Researcher: The target is a hemerythrin domain-containing protein from Oxalobacteraceae.

Target sequence: MDSITNYLGSAHSHCDDRFVEAENAVLDGLWDKGARFFQEFTAMVEQHFAMEEKILFPAIEAATGNASGPTEIMRNEHEQMRRIVAMLVETIAKRDKAAFLGQCETFNIMVQQHNIKEESILYPMADRILGARAGATISAMHHFEETARS

Starting minibinder: MEERVRELAEELLEEALGNPSYYNPQQFIFDVLTDVADRLAERDDLSRDEIREIVQVVADALARDLPPPYKRYAKRLAQSVFMRVLRRRDRRR

The two are predicted to dock like this:
Amino acid sequence: MDSITNYLGSAHSHCDDRFVEAENAVLDGLWDKGARFFQEFTAMVEQHFAMEEKILFPAIEAATGNASGPTEIMRNEHEQMRRIVAMLVETIAKRDKAAFLGQCETFNIMVQQHNIKEESILYPMADRILGARAGATISAMHHFEETARS
Amino acid sequence: MEERVRELAEELLEEALGNPSYYNPQQFIFDVLTDVADRLAERDDLSRDEIREIVQVVADALARDLPPPYKRYAKRLAQSVFMRVLRRRDRRR
């Protein structure tokens, strides 16, 4: 267990890779492959959001005594991204290439701006604030991922 | 081939350079990559793979001296920029 920054930054890279694979498959007209990659992406990103919302953000809020700060902003952005993911699910099912790829562009811009804020500010702040307890938080997140997989 | 791509990427980067944001590399990377996308979309002489590589070279150059989160950010925005170029070229057809 290294740091919250390393653990969750790696998770972002895995989600991003799956999203790109789905995007490229749809660009090439490979709809079955694209739908399978996208379904995997949606499962991964929801697990990531849920893990942060249920484990990381509460740990930060408890340590700072503040639930109205950066974690509230991140929770709101997660909700916005969930709404766009829901639209992408509908659009890929319709095989509407132009709409899907356009919505992917919007989503990717939003998620990368979200991720850079977490990776450059929130996660390093969490490592500092939690100090020695960061390891316990990472262990809880790891356990969450293992049990959610069931 | 790789040298031709690198030279074109450098030329496009130089043409896209405005006065960069003093403290906001996130916005600077986004603005330059978007301008590069606009310029590439006007060209008919590049393959899909060449376009992808050009935007990636520009993104790497923009983030060269920045911390790892910005390198990842630039790489992922390059994918969006690449897709934008392809969609704009398709509309011209």

Modeller: All structures and effects on binding here are computed predictions, not measurements.

Researcher: The first design swaps the binder's R48→L, P69→R and L86→F. On the target, R48 touches L27 and forms a salt bridge with D28, P69 touches E119, and L86 touches L27. What happens?

Modeller: The design is predicted to destabilize the complex, so the starting sequence remains the template. R69 reaches the target's I116, E119 and S120, and F86 still meets L27, but L48 makes no lasting contact. Losing the salt bridge may outweigh the gains.

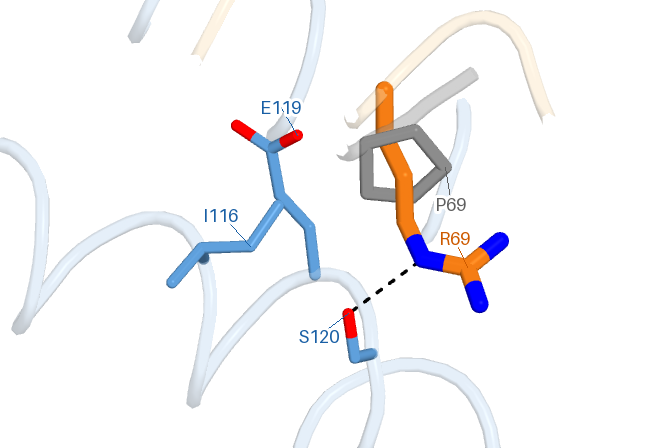
P69→R beside target I116, E119 and S120, with the old side chain gray, the new one orange and target residues blue. In every panel, a dashed line is a polar contact in that particular model; only those that persist from model to model count as bonds in the text.

Researcher: What about Q26→F, Y70→F and R76→M? Q26 and Y70 lie against target I116. R76, in helix 4, pairs with target D16 and D17, touches Q112 and makes a backbone hydrogen bond with N108.

Modeller: These swaps are predicted to stabilize the complex, and become the template. Both phenylalanines rest on I116. M76 gives up the salt bridges but keeps the hydrogen bond and adds target V20, while the binder's R72 now pairs with D16. Nonpolar side chains probably suit I116 and V20, though no swap can take sole credit.

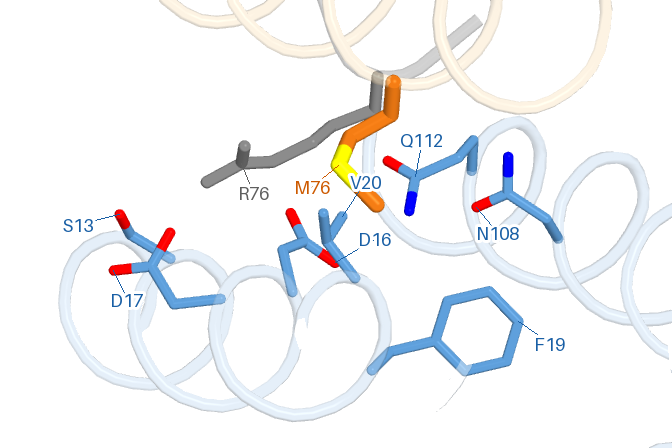
R76→M with target D16, D17, V20, N108 and Q112.

Researcher: Next are R72→T, M76→Y and L77→Q. R72 bridges target D16 and E119, M76 sits among D16, V20 and Q112, and L77 grazes N108 and I109.

Modeller: The prediction is strong destabilization, with no reliable placement of the binder. Threonine cannot replace the salt bridges and tyrosine may crowd its site, but neither cause is isolated.

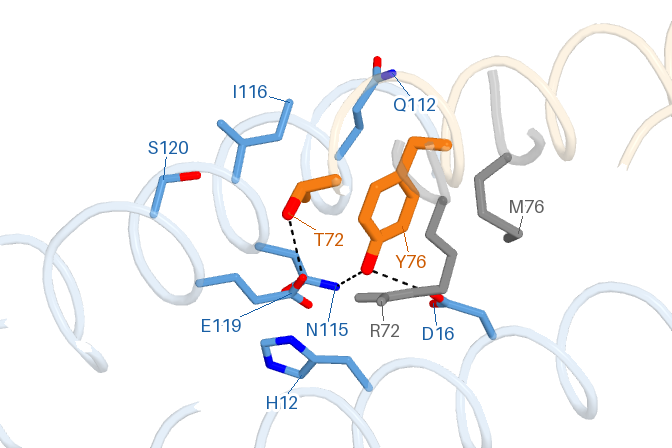
M76→Y and R72→T near target D16, Q112 and E119.

Researcher: And F26→R, R48→F and P69→I? F26 touches target I116, R48 meets L27 and D28, and P69 lies on I116 and E119.

Modeller: They are predicted to destabilize the complex severely. I69 adds target S120, but F48 loses steady contact, and R26 brings positive charge near target K117. Repulsion and the missing D28 salt bridge could both contribute.

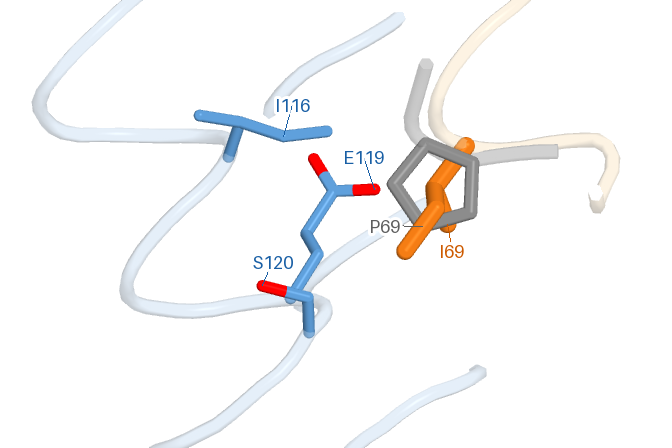
P69→I with target I116, E119 and S120.

Researcher: Take P69→L, Q79→W and S80→G. P69 touches target I116 and E119. Q79 touches V20 and hydrogen-bonds to E23 and N24, while S80 hydrogen-bonds to N108.

Modeller: A less stable complex is predicted. W79 keeps the E23 bond, but those to N24 and N108 disappear. L69 trades E119 for S120, and the binder's F70 leaves I116. The lost hydrogen bonds may matter, and glycine tends to loosen a helix.

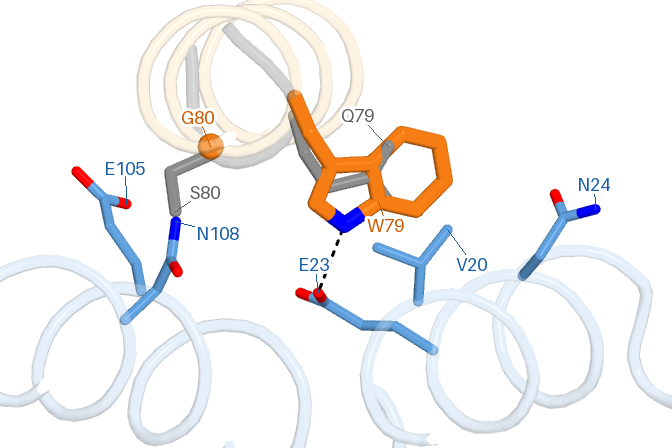
Q79→W and S80→G with target V20, E23, N24 and N108.

Researcher: What does M76→L do alone? The methionine contacts target D16, V20, N108 and Q112.

Modeller: That one swap is predicted to destabilize the complex greatly, leaving the binding arrangement uncertain. Leucine is also hydrophobic, so shape is the likely issue. Methionine and the original arginine are long and flexible, whereas leucine is shorter and branched.

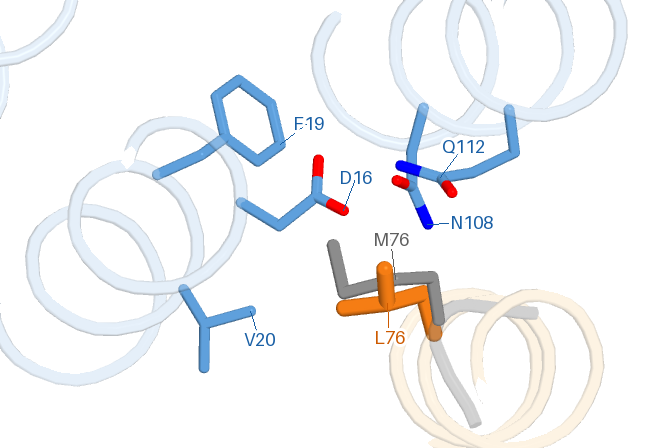
M76→L among target D16, V20, N108 and Q112.

Researcher: Consider R52→E, F70→A and M83→Y. R52 hydrogen-bonds to target N24, F70 covers I116, and M83 touches E23 and L27.

Modeller: Predicted stability falls sharply, and the binder finds no dependable position. Glutamate may be repelled by nearby target acids, alanine offers I116 less cover, and tyrosine may be too bulky.

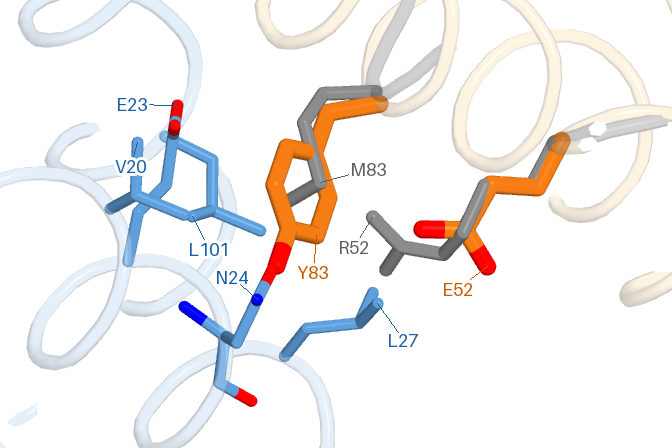
M83→Y and R52→E, overlaid on the template's pose, near target E23, N24 and L27.

Researcher: How about R52→Q, F70→Y and R84→M? R52 and F70 meet target N24 and I116, and R84 forms a salt bridge with E105.

Modeller: This is also predicted to be highly destabilizing, with no trustworthy docking. The starting binder accommodated Y70, so the two lost arginines are likelier causes.

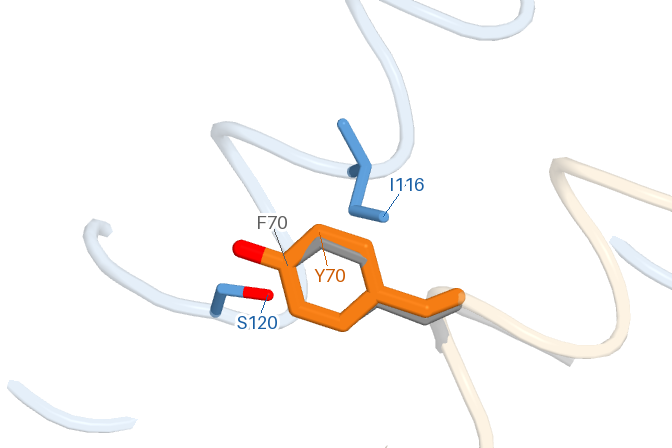
F70→Y beside target I116 and S120.

Researcher: Then R72→L, M83→Y and R87→Y? R72 pairs with target D16 and E119, M83 touches E23 and L27, and R87 pairs with E105.

Modeller: Heavy destabilization is predicted, and the orientation is unresolved. Removing two positive charges that face target acids is a plausible cause, as is the bulk of Y83.

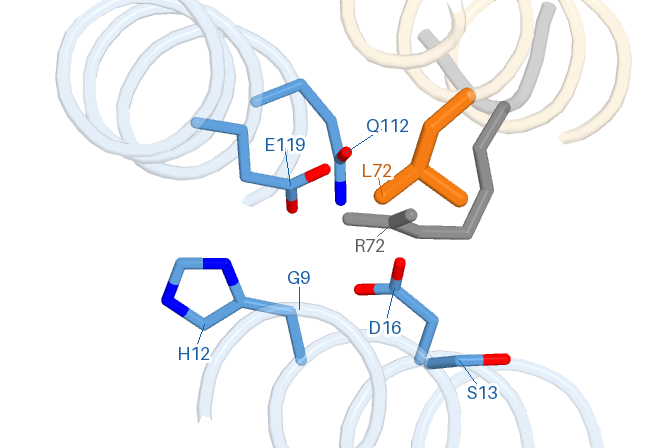
R72→L, overlaid on the template's pose, near target S13, D16 and E119.

Researcher: What of R48→I, F82→L and R87→K? The arginines pair with target D28 and E105, and F82 brushes L27.

Modeller: The complex is predicted to be far less stable, again without a convincing placement. Lysine keeps the charge at 87, whereas isoleucine cannot pair with D28, though the swaps cannot be separated.

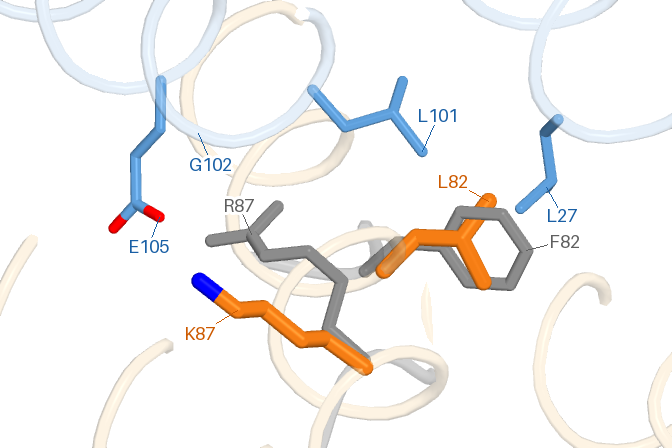
R87→K and F82→L near target L27, L101 and E105.

Researcher: Now M83→V alone, where methionine rests on target E23 and L27.

Modeller: Valine is predicted to stabilize the complex, and joins the template. It keeps both contacts and adds target L101. The binder's R87 leaves E105 and hydrogen-bonds to the backbone of A98. A compact side chain probably fits better between the two target leucines.

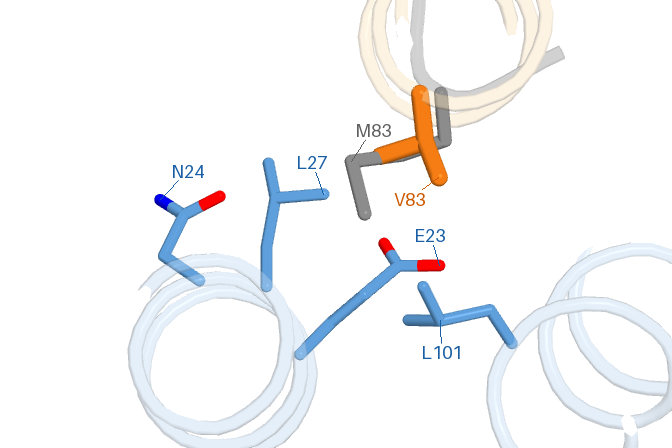
M83→V with target E23, L27 and L101.

Researcher: And F70→M, Q79→N and R87→A? F70 touches target I116, Q79 meets V20, E23 and N24, and R87 meets A98 and L101.

Modeller: Together they are predicted to destabilize it greatly. M70 still touches I116, but N79 keeps only the E23 bond and A87 has no consistent partner. The shorter side chains probably lack reach.

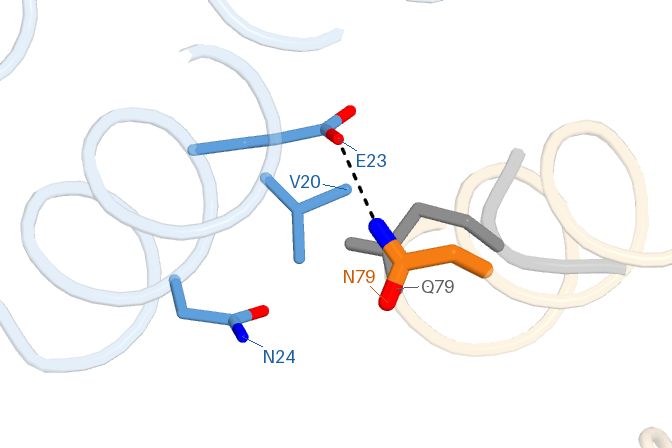
Q79→N with target V20, E23 and N24.

Researcher: Try F26→W, Q79→M and R87→L. F26 lies on target I116, Q79 hydrogen-bonds to E23 and N24, and R87 bonds to A98 while touching L101.

Modeller: A large loss of stability is predicted. W26 stays on I116, M79 lies against V20, E23 and N24, and L87 stays on L101, but those hydrogen bonds vanish. Nonpolar contact may be a poor substitute, particularly at 79.

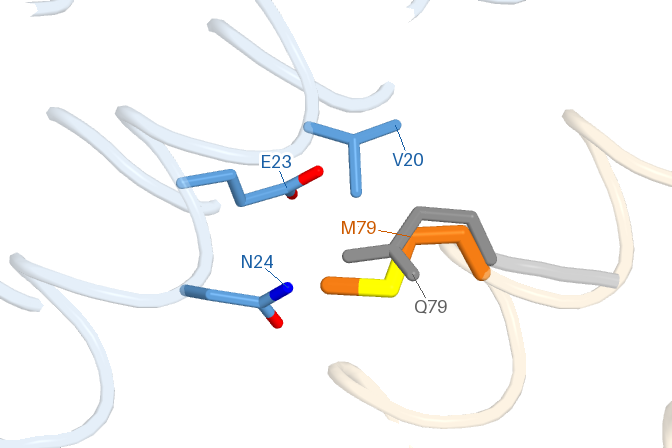
Q79→M with target V20, E23 and N24.

Researcher: What about F30→L, Y73→A and L86→M? F30 touches target I109, Y73 covers Q112 and I116, and L86 touches L27.

Modeller: The prediction is a more stable complex, and this becomes the template. L30 and M86 keep their partners, and A73 retains I116. The binder's F26 now also reaches I109 and Q112, suggesting that trimming the two rings gives it room.

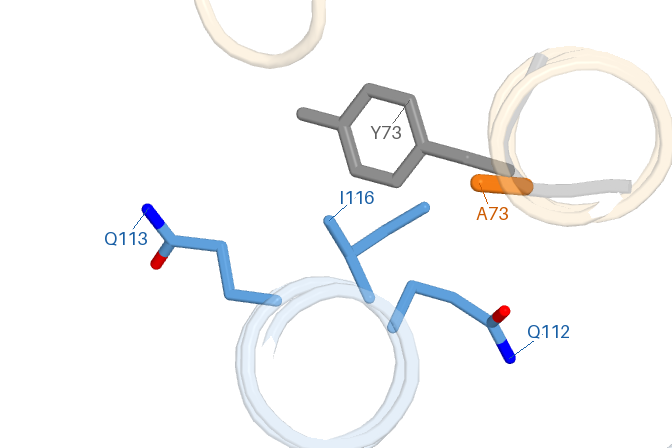
Y73→A with target Q112, Q113 and I116.

Researcher: And D44→L, L77→I and R87→Q? D44 sits in a loop without a regular target partner, L77 touches target I109, and R87 meets A98 and L101.

Modeller: Predicted stability is essentially unchanged, so the template stays. L44 makes no steady contact, I77 keeps I109, and Q87 keeps L101 without the A98 bond. That bond seems dispensable, unless another swap compensates.

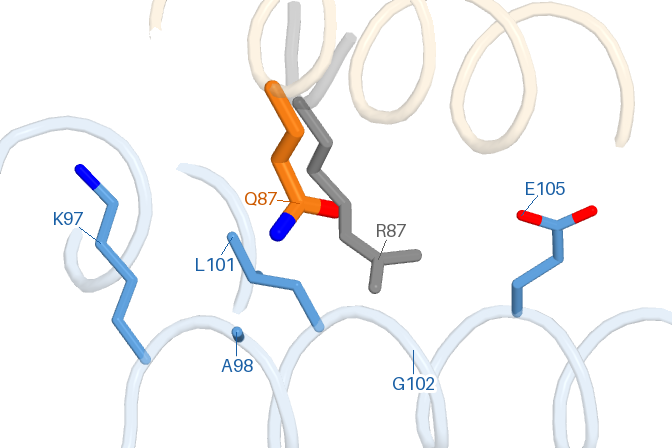
R87→Q near target A98 and L101.

Researcher: Which design is best overall?

Modeller: The one carrying Q26→F, F30→L, Y70→F, Y73→A, R76→M, M83→V and L86→M. Its modelled interface is confident, and it is predicted to stabilize the complex greatly relative to the start.

Final sequence: MEERVRELAEELLEEALGNPSYYNPFQFILDVLTDVADRLAERDDLSRDEIREIVQVVADALARDLPPPFKRAAKMLAQSVFVRVMRRRDRRR

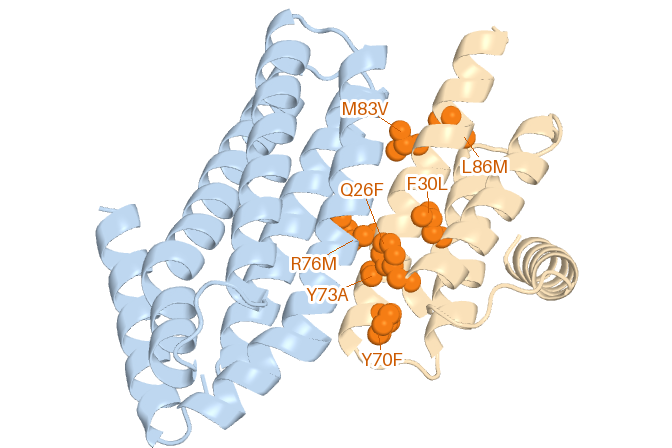
The final complex, with the target pale blue, the binder pale orange and side chains that differ from the start as orange spheres.

Researcher: What does this target want from a binder?

Modeller: The predictions favor well-fitted nonpolar side chains alongside specific polar partners, mostly from helix 4. The binder's F26, L30, F70, A73 and L77 cover target I109 and I116. Position 76 favors flexible methionine near target V20, and 83 favors compact valine between L27 and L101, with M86 also on L27. Among the polar positions, the predictions favor arginines at 48, 72 and 84 facing target D28, D16 with E119, and E105 respectively. They also favor hydrogen bonding from R52, Q79 and S80 to target E23, N24 and N108.

They argue against leucine at 76 and, less directly, against tyrosine at 83, positive charge near target K117, and removing those polar partners. Only M76→L and M83→V appear alone, so the other preferences are less certain.